# Substitutions in a minibinder against a lipoprotein

A methionine sits on a strand of the target, a lipoprotein or possibly one domain of it, in a site it shares with tyrosine, isoleucine and proline side chains. A 70-residue minibinder meets this surface mainly through two helices. All structures and all gains or losses in binding described here are computed, and none has been checked by experiment.

Target sequence: MKIHSTTIALLATISSPSYAAFQEREYNTWYQKDAVLYDITQTSEGLPVMISISQPGRESANMLVSYMSDGGCGDRKMRLNANGKDVPATYTCVSVGANRIEHFAVNDAGKVNEMVNYLKSDFTLLLQNDIKVWAANIKTPKYGIAPKF

Starting binder, the first running best: MLTEDEFLELFGEMLEYRIKKNGGKFTKKSLEILLEIFMEHYRFVFNEPPSPRFKRRAERLIRKFKRLVA

Co-folded model of the target and the binder:
């Protein structure tokens, strides 16, 4: 007896992706020291991504995103995408064995502060169409008293 | 001013929290990858290469966490 496909669909709805997305957001956590926010997040495949946001809310704000990719640097010039839009960033590549570490430095404080405000408004920032950045504690980061922005 | 010691302590706290919170989603391989990312990220934070002392301590920290994951 299969109570019509409806019953199966209802069970799948109860355990929907929205529950899984909530769990993912609970695991991202900002740390702050000396006016720099730090986070370790991951690609969809679970590979680590390190993020630093210096001087959030200030005219000197900047952001650094770093992760490892397969293959050497070669002549690569990669762009940073945030929420489907290119963000001007200085690209730096370092070869590590058969792989590379890619760095994206956003030095436009207006763009950085826009992303910080986006995160503070409880939105998920999507980098490279794959890397989810969010944490409930961005207003009260770990390590001491919450910073004033 | 952020010091090398404070940066390493911060990194250790971030890792410990992530490992405990995420149920060990890190692997030995992903921790090795993270060490390389951390060392390169350091160069941008401090505008200089990591000291030999910092490298040794970061490597030790990663070895500690590698024993905690599958």
């Amino acid at each position: 007896m299969k109570i019509h496909s409806t019953t199966i669909a209802l069970l799948a709805t109860i355990s929907s992706p929205s529950y899984a997305a909530f769990q993912e957001r609970e695991y991202n956590t900002w740390y702050q020291k000396d006016a720099v926010l730090y986070d370790i997040t991951q690609t969809s495949e679970g590979l680590p991504v390190m993020i630093s946001i210096s001087q959030p809310g200030r005219e000197s704000a900047n952001m650094l995103v770093s992760y490892m990719s397969d293959g050497g640097c070669g002549d690569r010039k990669m762009r940073l995408n945030a929420n489907g839009k290119d963000v001007p960033a200085t690209y730096t590549c370092v070869s590590v064995g058969a792989n590379r570490i890619e760095h994206f430095a956003v030095n436009d404080a207006g763009k950085v502060n826009e992303m910080v405000n986006y995160l503070k408004s409880d939105f998920t920032l999507l980098l490279q169409n794959d890397i989810k950045v969010w944490a409930a504690n961005i207003k009260t980061p770990k390590y001491g008293i919450a910073p004033k922005f | 001013m952020l010091t090398e010691d404070e940066f390493l302590e911060l990194f250790g706290e971030m890792l410990e929290y992530r490992i405990k919170k995420n149920g060990g989603k890190f692997t030995k391989k992903s921790l090795e990858i993270l060490l390389e990312i951390f060392m390169e990220h350091y160069r941008f934070v401090f505008n200089e290469p990591p000291s030999p002392r910092f490298k040794r301590r970061a490597e030790r920290l990663i070895r500690k966490f590698k024993r905690l994951v599958a």

1. What happens with L10W in helix 1, where the binder's leucine rests against target Y31, Y38 and Y143? The design scores below the running best and is dropped. Tryptophan keeps target Y31 and Y38 but loses Y143, which suggests that its rigid rings fit less well among the tyrosines.

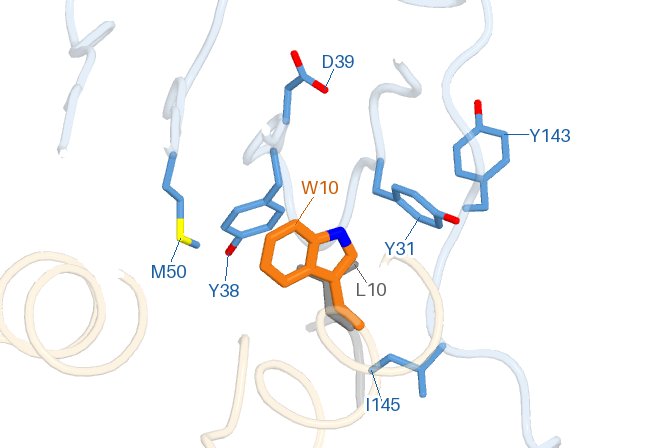
L10W is shown with the old side chain gray, the new one orange, and target residues including Y31, Y38 and Y143 blue. Each close-up shows one of several predicted models, with close polar atoms joined by dashes; some don't hold up in repeat predictions, and the text doesn't count them.

2. Binder I37, in helix 2, touches target P48, S66 and Y67, so how does I37M fare? It ranks far worse and is set aside. The model cannot place this binder reliably, leaving no new contacts to interpret. Perhaps the position needs isoleucine's compact, branched shape.

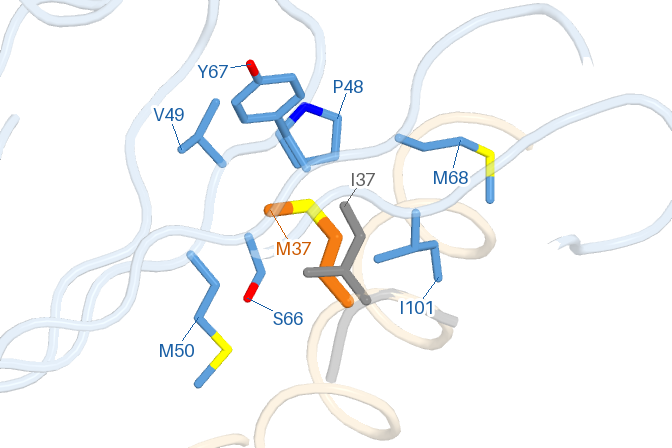
I37M is laid onto the earlier design's pose, beside target P48, S66 and Y67.

3. What does E6D do to a helix 1 glutamate that forms a salt bridge with target K33 and lies near the like-charged D34? The substitution is predicted to be tolerated, with no real change, and the running best stands. Aspartate touches target K33 without the bridge and stays near D34. Its retained charge may suffice, or a new bridge from binder R18 to target D39 may compensate.

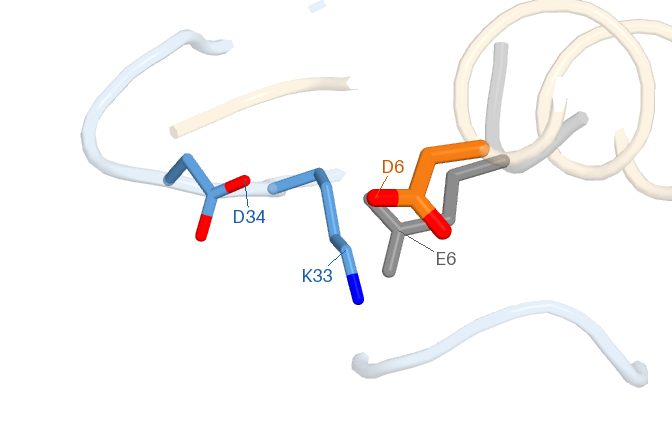
E6D appears with target K33 and D34.

4. In helix 2, binder L34 lies against target I40 and P48; what follows from L34N? By the model, this design is far less likely to bind, and leucine stays. No dependable placement emerges, but a polar amide is probably a poor partner for these nonpolar side chains.

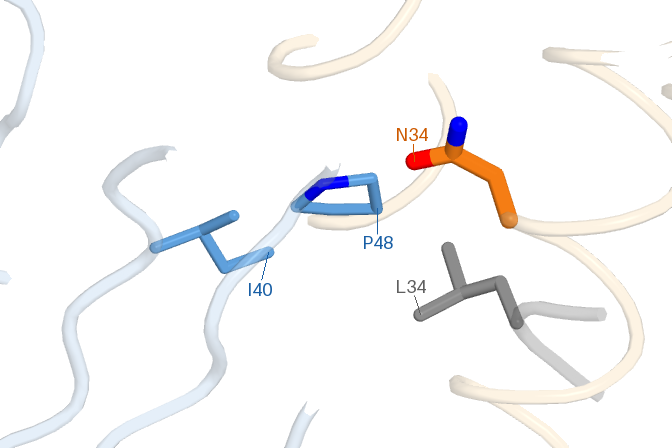
L34N is drawn beside target I40 and P48.

5. How about L2F, in the binder's opening loop, where leucine touches target K33 and makes a backbone hydrogen bond to D34? It ranks worse and is not kept. Phenylalanine preserves both interactions and adds target Y38, with further contacts appearing elsewhere, so the contacts do not explain the decline.

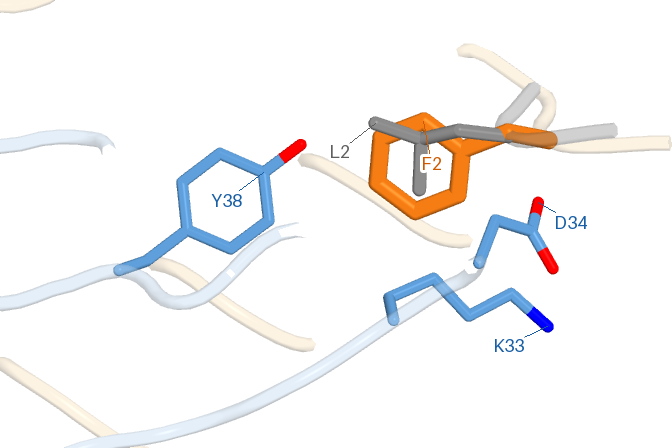
L2F is shown with target K33, D34 and Y38.

6. Binder F44, late in helix 2, covers target L64, T92 and H103, so what is the effect of F44T? The design scores far below the running best, which stands. Threonine reaches only target L64 and is probably too small to span the patch.

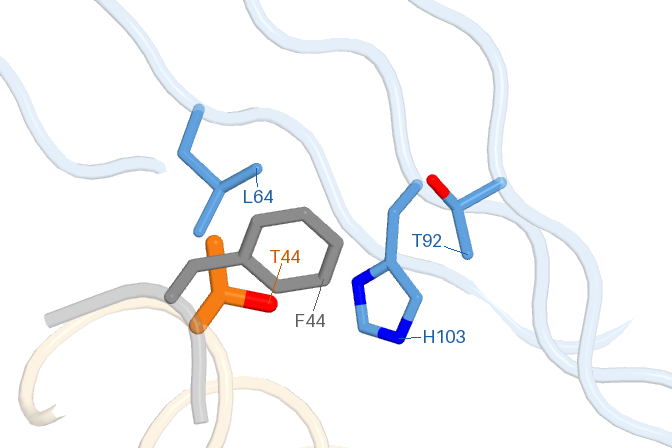
F44T appears beside target L64, T92 and H103.

7. And if F44R puts a long, charged side chain over the same patch? This is predicted to be severely damaging, and phenylalanine remains. Arginine touches target L64, T92 and H103, so reach alone is not enough. Together, the two substitutions suggest a need for a broad, nonpolar face.

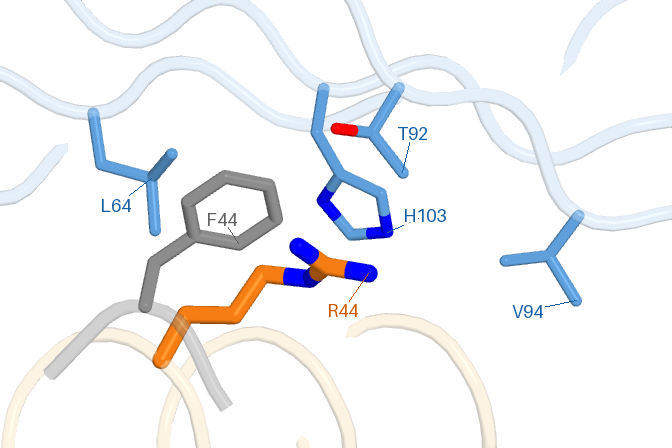
F44R is drawn with target L64, T92, V94 and H103.

8. What comes of E6Y, which trades the binder's salt bridge to target K33 for an aromatic ring? The design ranks worse and is discarded. Tyrosine lies against target K33 and G144 and hydrogen-bonds to the G144 backbone, apparently too little to repay the lost negative charge.

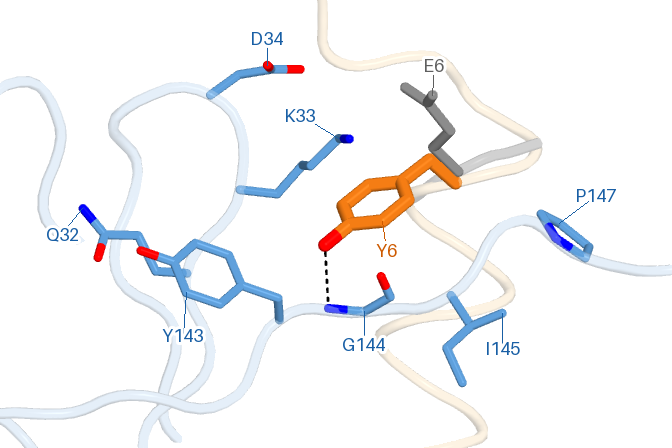
E6Y is shown near target K33, D34 and G144.

9. How does L10Y fare in place of the binder leucine among target Y31, Y38 and Y143? It scores far below the running best, so leucine stays. Tyrosine retains only target Y31, while binder E13 loses its backbone hydrogen bond to that residue and binder M14 loses target Y38. As with tryptophan, an aromatic ring seems the wrong shape for this space.

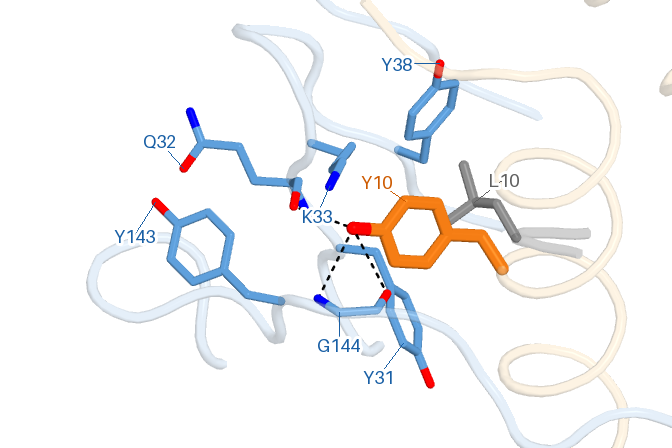
L10Y appears among target Y31, Y38 and Y143.

10. What if E6V replaces the binder's charged partner for target K33 with a small hydrophobic residue? The substitution is predicted to be damaging and is left behind. Valine still touches target K33 but offers it no opposite charge. Since only aspartate holds level here, charge is the likely common thread.

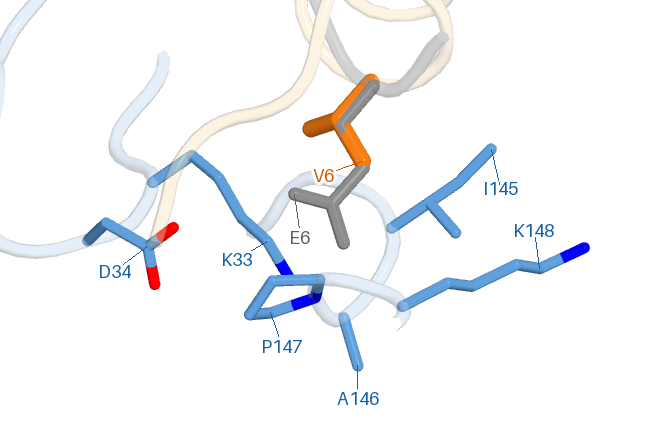
E6V is drawn with target K33, D34 and I145 through K148.

11. Binder M14, in helix 1, lies across target Y31, Y38, D39 and I40; what does M14H bring? The design ranks worse, and methionine is retained. Histidine hydrogen-bonds to the backbone of target T29 and I40, but loses Y38, and the binder shifts. The new bonds probably cannot replace a flexible, nonpolar fit.

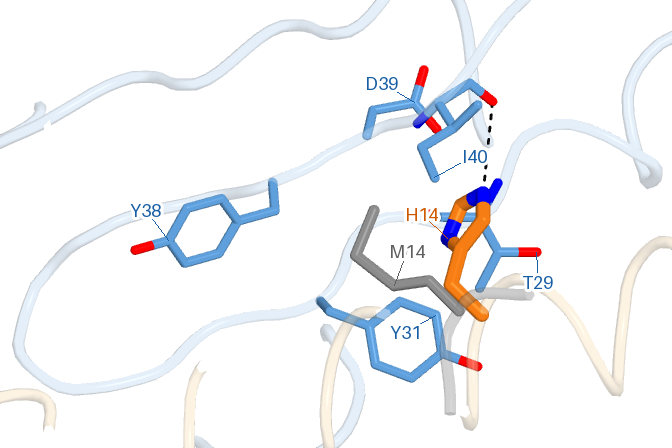
M14H is shown with target T29, Y31, Y38, D39 and I40.

12. What about V45R, at a helix 2 valine that only grazes target Y38? This design scores above the running best and takes its place. Arginine hydrogen-bonds to target N62 and to the side chain and backbone of S52, and rests against S52 and L64. Its length and polar tip probably engage surface that valine cannot reach, though contacts gained elsewhere, such as binder F26 with target Q42, may contribute.

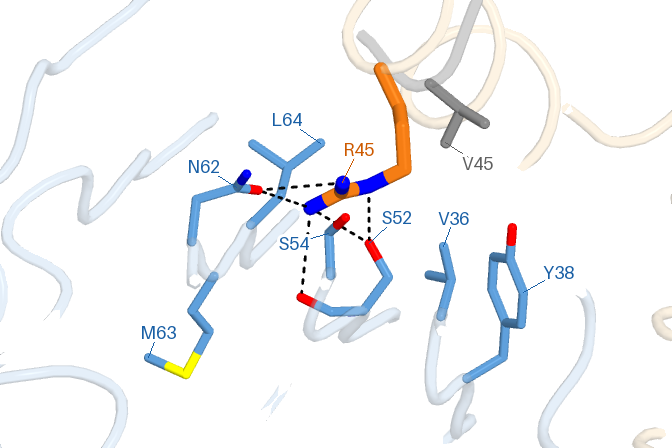
V45R appears with target Y38, S52, N62 and L64.

13. With binder R45 carried forward and I37 touching target P48, S66, Y67 and M68, how does I37M do? It ranks far worse and is rejected. Methionine exchanges target M68 for V49, and binder F26 loses target Q42. A large decline in both backgrounds supports the inference that shape matters here beyond hydrophobicity.

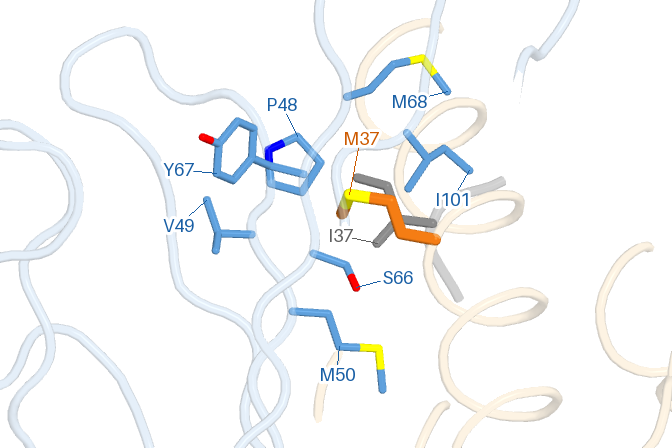
I37M is drawn among target P48, V49, S66, Y67 and M68.

14. Does it matter if I33L moves the branch point of a helix 2 side chain lying on target P48 and M68? By the model, the design is less likely to bind, so isoleucine stays. Leucine keeps both partners, but other contacts rearrange: some appear, while binder E36 loses target M68 and binder F44 loses target T92. The altered branching may change how the helix sits.

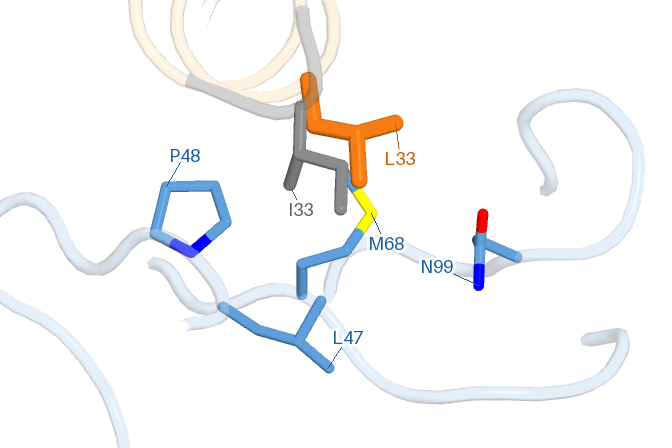
I33L is shown beside target L47, P48 and M68.

15. Binder H41, in helix 2, touches target M50, I51, S52, L64 and S66 and hydrogen-bonds to both serines, so what does H41V do? It is predicted to be advantageous and joins V45R in the running best. Valine touches only target M50, but binder F11, L34 and I37 now reach that methionine too, although binder F7 leaves it. Closer nonpolar packing plausibly outweighs the lost hydrogen bonds, including that from binder R45 to the target S52 backbone.

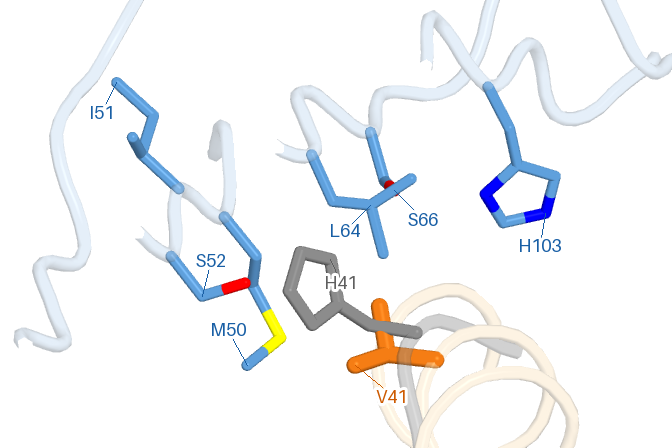
H41V appears with target M50, S52, L64 and S66.

16. What is the result of F11M, where the helix 1 ring now meets target I40 and M50? The design scores below the running best and is not adopted. Methionine keeps target M50 but loses I40, and binder L34 comes away from target M50. Despite gains elsewhere, the cluster seems to need the ring's bulk.

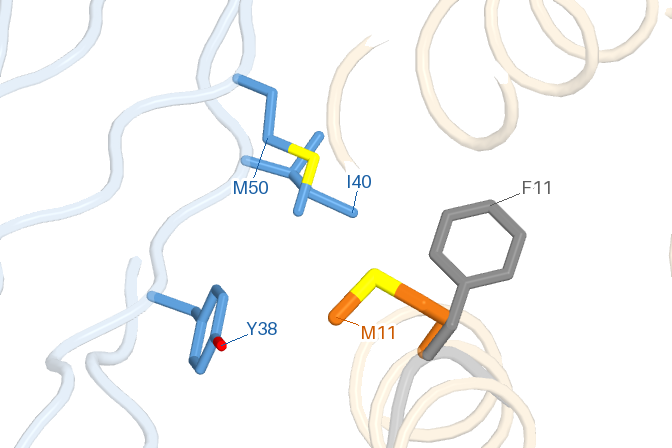
F11M is drawn with target Y38, I40 and M50.

17. Binder E36, in helix 2, leans on target M68 and V96; what happens when E36Q removes its charge? The design ranks about level, leaving the running best unchanged. Glutamine keeps target M68 and loses V96, suggesting that neither the charge nor that lost contact is essential.

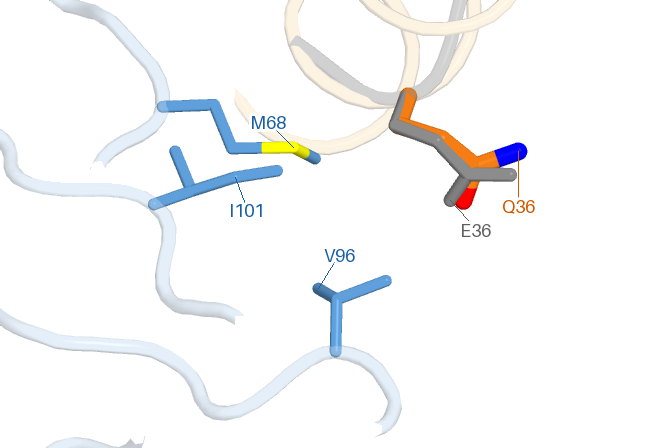
E36Q is shown near target M68, V96 and I101.

18. How does M14Q fare, placing an amide of similar length where the binder's methionine spans target Y31, Y38, D39 and I40? It is predicted to be severely damaging, and methionine stays. Glutamine holds only target Y38 and I40. As with histidine, a more polar side chain seems ill suited to this largely hydrophobic spot.

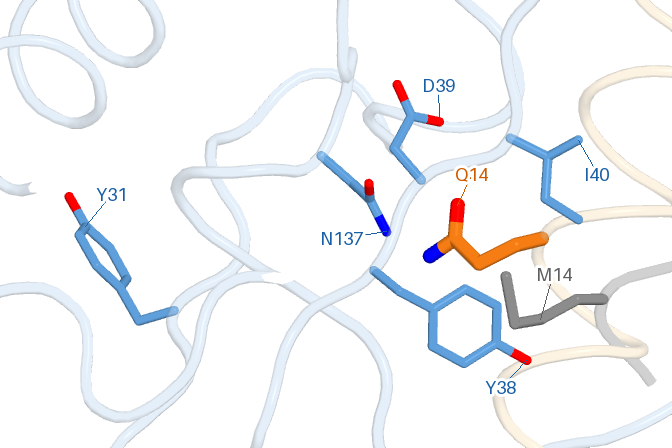
M14Q appears among target Y31, Y38, D39 and I40.

The best design overall carries H41V and V45R, and in the predictions it ranks far better than the start.

Final sequence: MLTEDEFLELFGEMLEYRIKKNGGKFTKKSLEILLEIFMEVYRFRFNEPPSPRFKRRAERLIRKFKRLVA

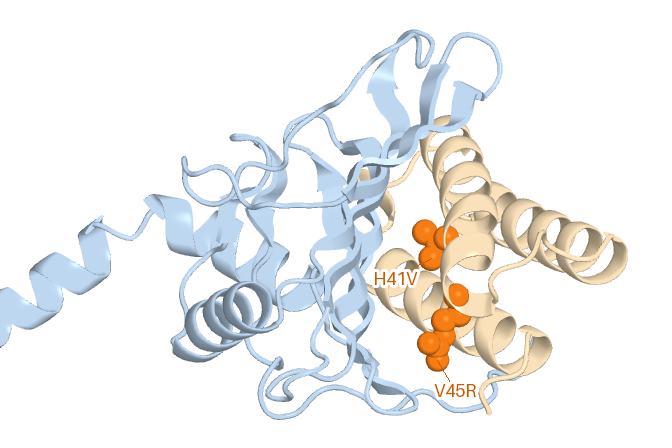
The whole final complex is shown with the target pale blue, the binder pale orange, and the H41V and V45R side chains as orange spheres.

What, then, does this target want from a binder? The predictions favor a closely fitted nonpolar core over target I40, P48 and M50. The binder supplies it with an aromatic ring at F11, branched side chains at I33, L34 and I37, and a small valine rather than histidine at position 41. Against target Y31 and Y38, they favor leucine at binder position 10 and methionine at 14, while target L64, T92 and H103 are best covered by the broad ring of binder F44.

Around that core, the predictions favor an acidic residue at binder position 6, near target K33, and arginine at binder position 45. The arginine's partners vary, and in the confidently modelled final interface it hydrogen-bonds to target Y38, so its reach may matter more than any one bond. Binder position 36 accepts glutamate or glutamine.

On the binder, the predictions argue against aromatic rings at positions 2 and 10, polar replacements at 14, 34 and 44, and the assumption that similar hydrophobic residues are interchangeable at 11, 33 and 37. A side chain that makes more contacts does not necessarily improve predicted binding; its shape and chemistry must also suit the surface it covers.